Substitutions in a minibinder against an LprI-like domain

The target is a lysozyme inhibitor LprI-like N-terminal domain-containing protein from Flavobacteriales.

Target sequence: MKNLITLILLFLSIYIFSQSKAQQENLIDLTESKCLNKKDISTAEMRNCTIKAKESWDQELNKYYNLLKSKLPKSAFESLKESQKQWMMYRDKEFAFISKFYFELKEGTMWNIVAENQKKDIVKNRALKLKMYYENLDY

Starting binder sequence: DEEKKWMAPLEAIYEKDGKVRIAADIASGDTKEELEKKIEKAKEKFKKDNPDVKLLSFQPNIVGGATKKEFIKKAPEYL

In silico complex, binder last:
């Protein structure tokens, strides 16, 4: 009985640990997907799903930026701060071009959704990069 | 894994004021038949809303086996 209970607890621990690693699929992406999957969703609503995902990725970005600020030596954080300033300038200019390209040069609501997805991916990719830096501090 | 859907870019090629124009919208359905009905309704709505244009082509490519997120990312490739 004790040996069986010990084996069950060991397998539960391995299973829970494996589920934690398999849960690296991001909740923000899952929330966006559930929003997009609404029955008979309009293209305006689809775009809003992605706008909300982009806002959540911005919050995630700020979370890891602040975590890095709290953990990095001062000179290393000043380097990250300069990198982040340049990224924000890039983001703003790329958002402006994406809007001009798709909203001014293309016709039909599909292009609004394509454009919004590209804007969201810019923010998501930066958030994941900062997360990677933070996680690598433990190694 | 996300649920796979039936998707189509609703590409309308039309002539207005002597110029050929192209517009693209999106439709989706839980079944191919549901999507096909939506495509036909969209064609009829386009004609109703645009009596002054000549519709040259409305033959959307139907895509199965993709999630909505996958479709959105590659949507121009399906035109």
């Amino acid at each position: 009985m004790k040996n069986l209970i010990t084996l069950i607890l060991l397998f539960l621990s391995i299973y829970i640990f494996s589920q934690s690693k398999a849960q690296q699929e991001n909740l923000i992406d899952l929330t966006e997907s559930k929003c997009l999957n609404k029955k008979d969703i309009s293209t305006a609503e689809m775009r809003n799903c992605t706008i909300k995902a982009k806002e959540s990725w911005d919050q995630e970005l700020n979370k890891y930026y602040n975590l890095l600020k709290s953990k990095l030596p001062k000179s290393a954080f000043e380097s990250l701060k300069e990198s982040q300033k340049q990224w924000m300038m890039y983001r703003d200019k790329e958002f402006a071009f994406i809007s001009k390209f798709y909203f001014e040069l293309k016709e039909g609501t599909m292009w609004n959704i394509v454009a919004e997805n590209q804007k969201k991916d810019i923010v998501k990719n930066r958030a994941l990069k900062l997360k990677m830096y933070y996680e690598n501090l433990d190694y | 894994d996300e649920e796979k859907k039936w998707m189509a870019p609703l590409e309308a090629i039309y002539e207005k004021d002597g110029k050929v124009r192209i517009a693209a919208d999106i439709a989706s359905g839980d079944t191919k038949e549901e999507l096909e009905k939506k495509i036909e309704k969209a064609k009829e709505k386009f004609k109703k809303d645009n009596p002054d244009v000549k519709l040259l082509s409305f033959q959307p490519n139907i895509v199965g086996g993709a999630t909505k997120k996958e479709f959105i990312k590659k949507a121009p490739e399906y035109l």

All structures and binding effects described here are computed, not measured.

Step 1 introduces E2→K, I22→L, E34→G and P76→I into the binder and is strongly disfavored by the calculation. No reliable complex emerges. In the starting design, E2 hydrogen-bonds to target S33, E34 pairs with target K39, and P76 rests on target W111. Glycine cannot keep the salt bridge and may loosen the first helix, but the individual effects are unresolved.

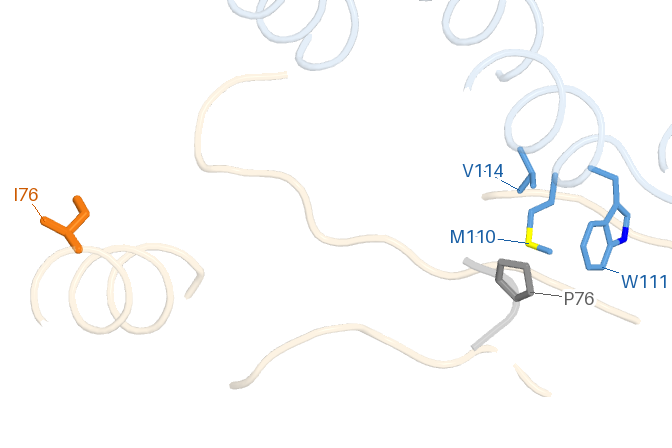
Binder P76→I on the parent pose near target M110, W111 and V114, with the old side chain gray, the new one orange and target residues blue. In every panel, a dashed line is a polar contact in that particular model; the text follows the consensus of the predictions, so the two can differ.

Step 2, I22→T with K68→V, is predicted to weaken binding greatly. Binder I22 only grazes target E107, while K68 lies against target L36 and N37 and hydrogen-bonds to the L36 backbone. Valine's side chain cannot donate that bond, although without a dependable model the cause remains open.

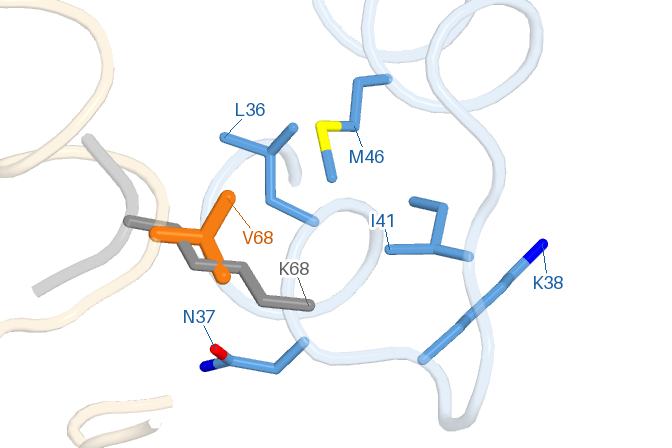
Binder K68→V near target L36, N37 and M46.

In step 3, E2→V, A23→S, I26→L and V53→A are together predicted to be beneficial. Binder V2 gives up the hydrogen bond to target S33 but packs against both S33 and N37, and nearby E3 and K5 also engage N37. Binder S23 and L26 keep their contacts with target E107 and M110, respectively, and position 53 stays off the interface. A closer fit around N37 may offset the lost salt bridge from binder K69 to target E32. This variant becomes the parent sequence, on which further substitutions are made.

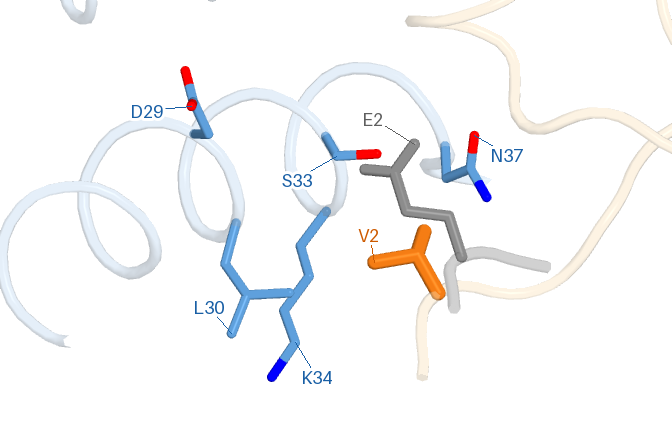
Binder E2→V near target S33, K34 and N37.

Step 4 combines V2→E, I22→K and P76→K, giving what is expected to be a much weaker binder with no well-defined placement. Binder P76 had covered target W111 and V114, a nonpolar surface that probably suits lysine poorly. Charges also arrive beside target N37 and E107, so the blame cannot be apportioned.

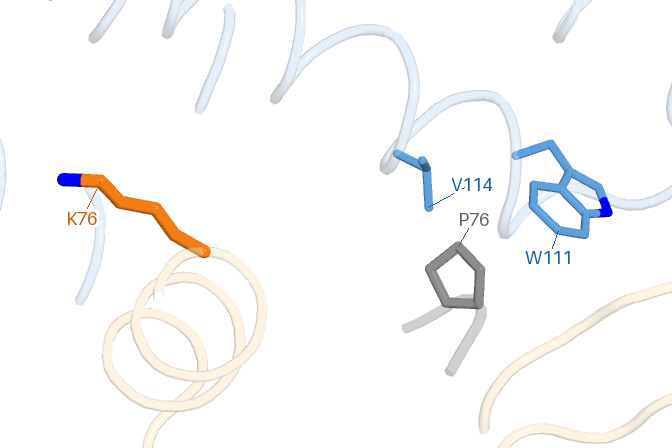
Binder P76→K on the parent pose near target W111 and V114.

Step 5 makes Y14→W, I22→V and T67→V. The calculation heavily disfavors them and finds no convincing complex. Binder I22 and T67 make only marginal contact, whereas Y14, on the first strand, hydrogen-bonds to target E107. Tryptophan is bulkier and lacks the hydroxyl, which may cost that bond.

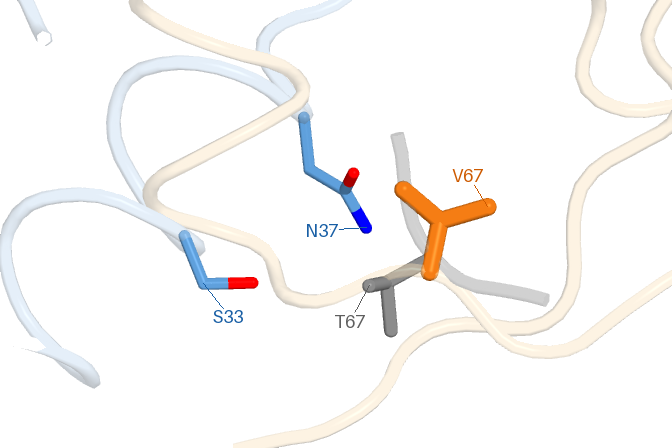
Binder T67→V on the parent pose near target S33 and N37.

K5→Y, A24→Y, D25→V and K38→Y, in step 6, are predicted to be highly deleterious, leaving the binding mode uncertain. On the binder's second strand, A24 makes backbone hydrogen bonds with target E107, T109 and M110, and D25 hydrogen-bonds to T109. Tyrosine plausibly crowds this close approach, and valine offers no polar side chain. The substitutions also remove binder K38's salt bridge to target D40 and alter K5, which touches target N37.

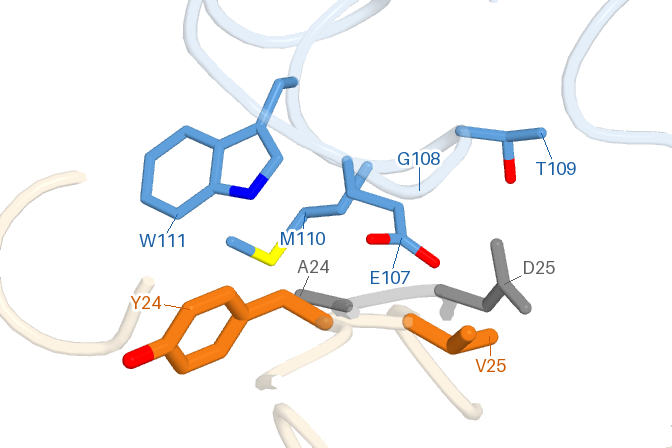
Binder A24→Y and D25→V on the parent pose near target E107, T109, M110 and W111.

Step 7, with M7→N, P9→V and K68→V, is predicted to strengthen binding. Binder V9 packs on target M110, which proline hardly reached, and L26 now touches target I113. Binder V68 loses lysine's hydrogen bonds to the backbone of target L36 and K38, yet keeps its packing on L36 and N37 and its backbone bond to N37. Position 7 makes no lasting contact. Better coverage of M110 may explain the gain, and K68→V is evidently tolerated in this setting. All three substitutions enter the parent sequence.

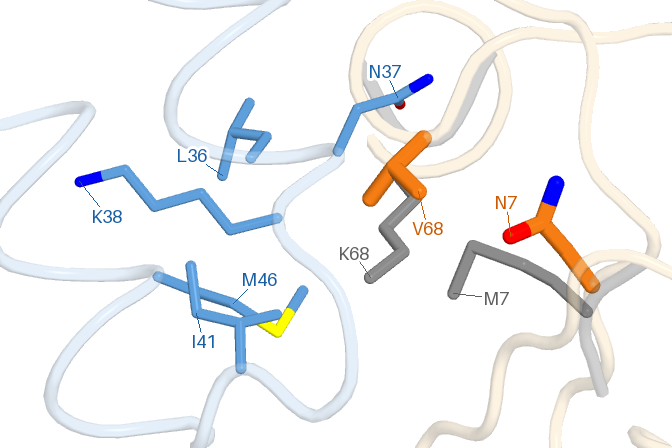
Binder K68→V and M7→N, with target L36, N37 and M46.

Step 8 brings V2→E, I22→S, Q59→R and K69→A, and the variant is expected to be a weaker binder. Binder E2 drifts off the target, and E3 and K5 release target N37. In the second helix, A69 still touches target S33 and L36 and makes a backbone bond to N37, but lacks lysine's salt bridge to target D29. Contacts at binder positions 22 and 59 are unchanged, so the losses around N37 and D29 are the likelier explanation.

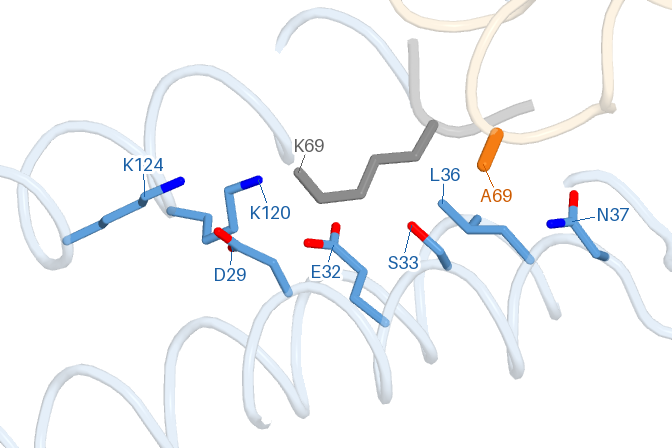
Binder K69→A near target D29, E32, S33 and L36.

The calculation strongly disfavors step 9, which comprises V2→P, Y14→I and L79→V. The complex cannot be modelled with confidence. Proline constrains the binder's backbone beside target S33 and N37, isoleucine cannot replace Y14's hydrogen bond to target E107, and valine may fall short of target M110 and W111, which L79 covers.

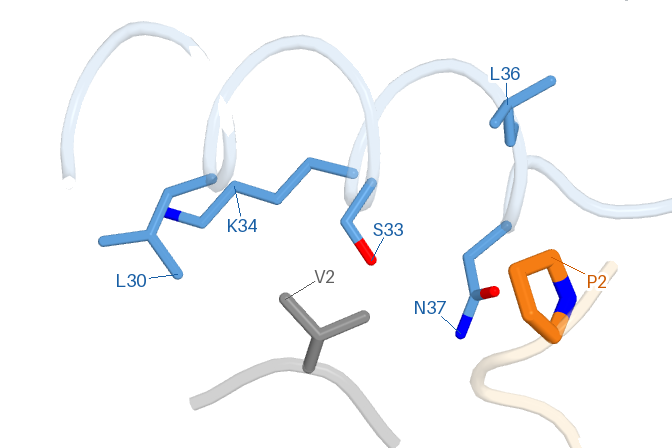
Binder V2→P on the parent pose near target S33 and N37.

Step 10 tests R21→Q, A24→I and K69→M. Binding is predicted to weaken sharply, and no trustworthy arrangement is found. Neutral side chains cannot keep the salt bridges from binder R21 to target E107 and from K69 to target D29. Isoleucine also adds branched bulk where the second strand meets the target backbone, a further possible cause.

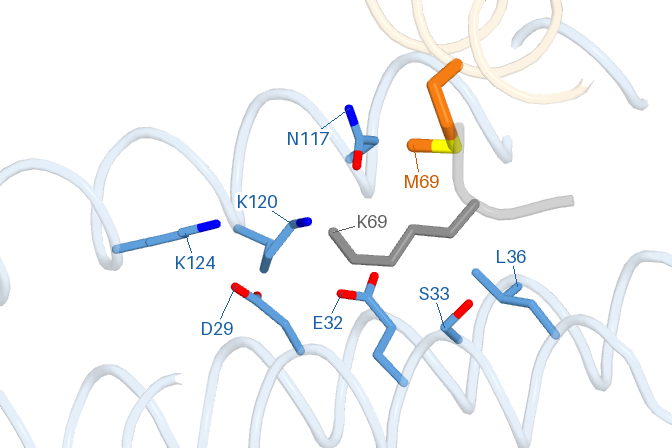
Binder K69→M on the parent pose near target D29, E32 and L36.

In step 11, L26→I with E34→R is predicted to be neutral. Binder I26 keeps target M110 and I113 and extends to T43 and M46. Binder R34 pairs with target D40 instead of K39, whose like charge it now faces, and binder D30 also loses its salt bridge to K39. Broader packing and poorer charge pairing may cancel. The parent sequence is unchanged.

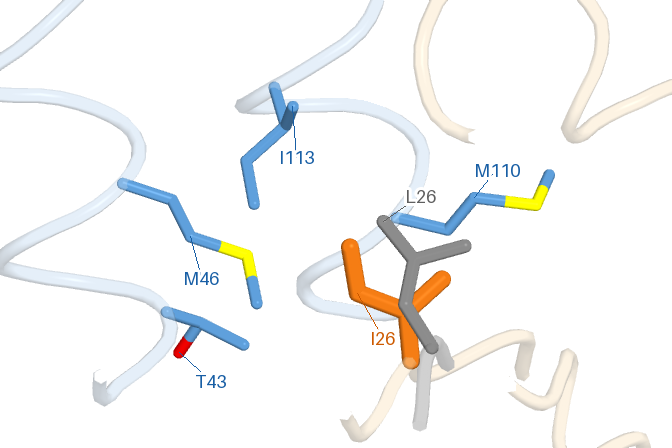
Binder L26→I near target T43, M46, M110 and I113.

Step 12 substitutes V9→I, T67→I, I72→W and A75→K, for what is expected to be a far weaker binder without a settled position. Binder I72 sits among target L36, M46, I113 and N117, where tryptophan may not fit. Binder V9 and A75 both touch target M110, so added bulk or charge could disturb that patch too.

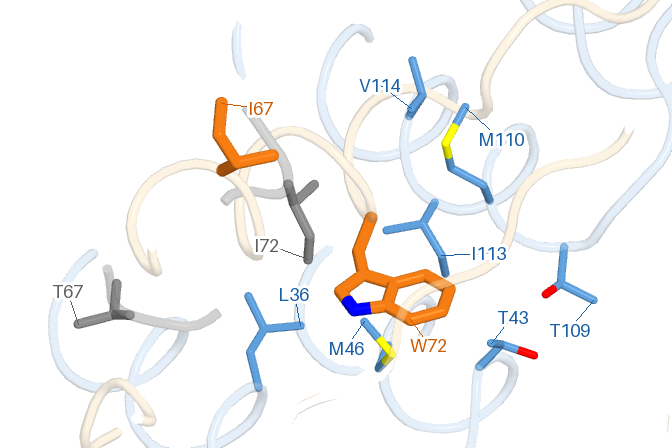
Binder T67→I and I72→W on the parent pose near target L36, M46, M110 and I113.

Step 13, L26→I with L79→D, is predicted to be severely deleterious and yields no credible complex. Since step 11 accommodates I26, suspicion falls on the binder's last residue, where aspartate would put a charge against nonpolar target M110 and W111.

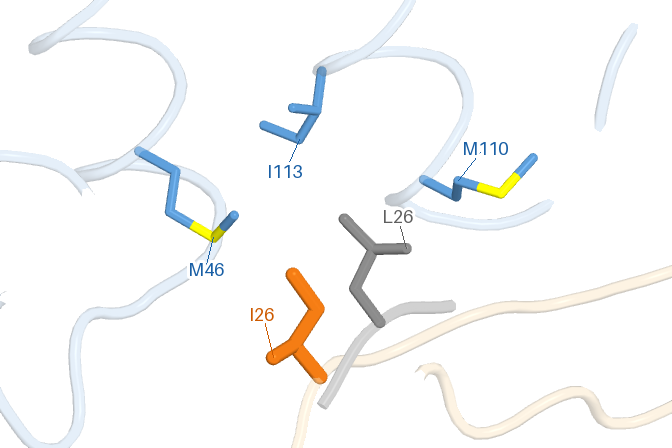
Binder L26→I on the parent pose near target M46, M110 and I113.

V2→E and S23→P make up step 14, which is heavily disfavored by the calculation. No reliable binding mode remains. Binder S23 touches target E107 and adjoins the backbone bonds of A24, so proline could distort the strand. Glutamate at position 2 may add to the damage, having lost contact with the target in step 8.

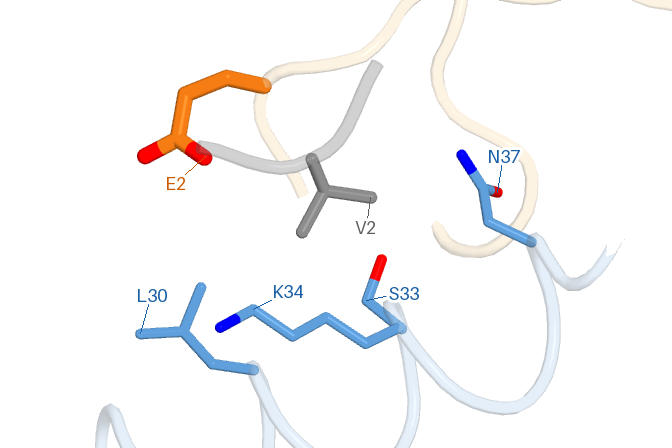
Binder V2→E on the parent pose near target S33 and N37.

Step 15 applies D1→E, R21→K and L26→I, which are predicted to weaken binding greatly. The binder shifts: positions 21 and 26 leave the target, and D30 and E34 lose target K39. Position 1 makes no steady contact before or after. Lysine may be unable to reproduce arginine's broad grip on target E107, but the contacts do not establish why such conservative changes move the binder.

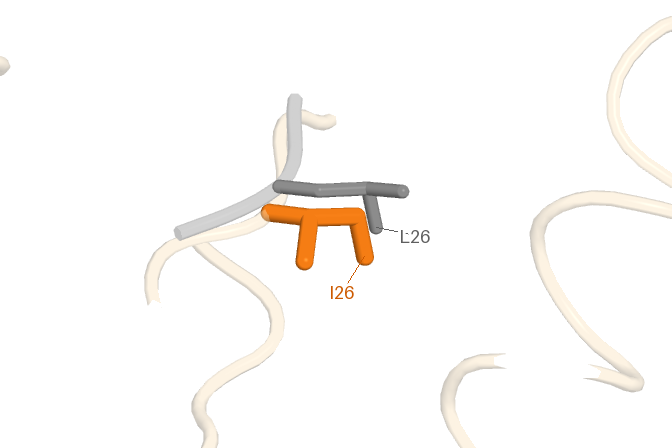
Binder L26→I with the parent laid onto the new pose, where no target residue is near enough to draw.

For step 16, V9→I, E34→A and K69→F, the predicted effect is strongly deleterious, with no dependable complex. The binder forfeits the salt bridges of E34 to target K39 and of K69 to target D29, and gains bulk beside target M110. Phenylalanine is probably ill suited to the charged surroundings of position 69.

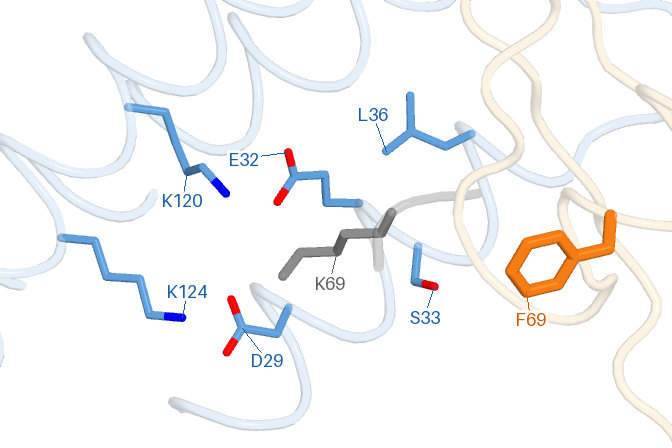
Binder K69→F on the parent pose near target D29, E32, K120 and K124.

Step 17 pairs I22→T with L26→I and is favored by the calculation. Binder I26 adds target M46 to its contacts with M110 and I113, while T22, like isoleucine before it, just brushes target E107. Fuller nonpolar packing is a plausible reason, but both substitutions also occur in poorly ranked variants, and neither is tested alone. Both are retained.

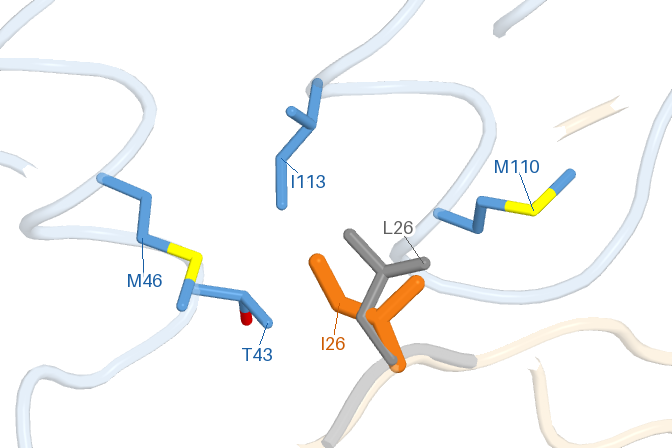
Binder L26→I near target T43, M46, M110 and I113.

This variant is the best overall. It carries E2→V, M7→N, P9→V, I22→T, A23→S, V53→A and K68→V, with position 26 back at its original isoleucine. Its interface is modelled confidently, and it is expected to be a much stronger binder than the starting design.

Final binder sequence: DVEKKWNAVLEAIYEKDGKVRTSADIASGDTKEELEKKIEKAKEKFKKDNPDAKLLSFQPNIVGGATVKEFIKKAPEYL

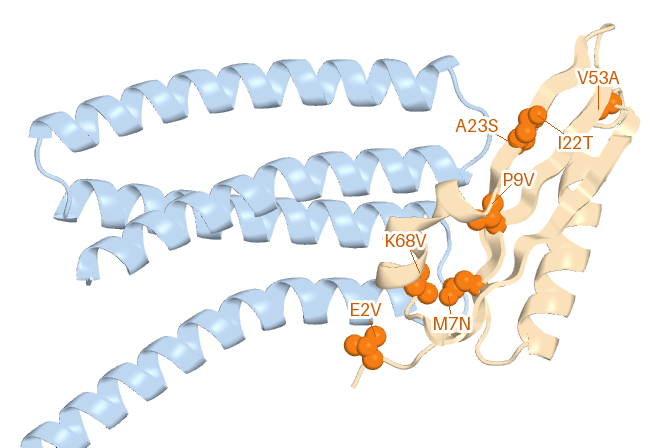
The final complex, with the target pale blue, the binder pale orange and side chains that differ from the start as orange spheres.

The predictions favor a binder that covers the target's nonpolar surface around L36, M46, M110, W111, I113 and V114 with small or medium nonpolar side chains, here V9, I26, V68, I72, A75, P76 and L79. They favor a small residue at binder position 24, whose backbone bonds to target E107, T109 and M110, with D25 beside it to hydrogen-bond to T109. Target N37 is best served by compact packing from binder V2 and by hydrogen bonds from E3, K5 and V68.

Around this core, the favored designs keep binder Y14 and R21 at target E107, binder D30 and E34 at target K39, binder K38 at target D40, and binder K69 at target D29. The predictions argue against charges at binder positions 75, 76 and 79, bulk at 24 and 72, proline at 23, a return to glutamate at 2, and loss of the lysine at 69. Because every substitution is tested alongside others, these preferences remain inferences from combinations.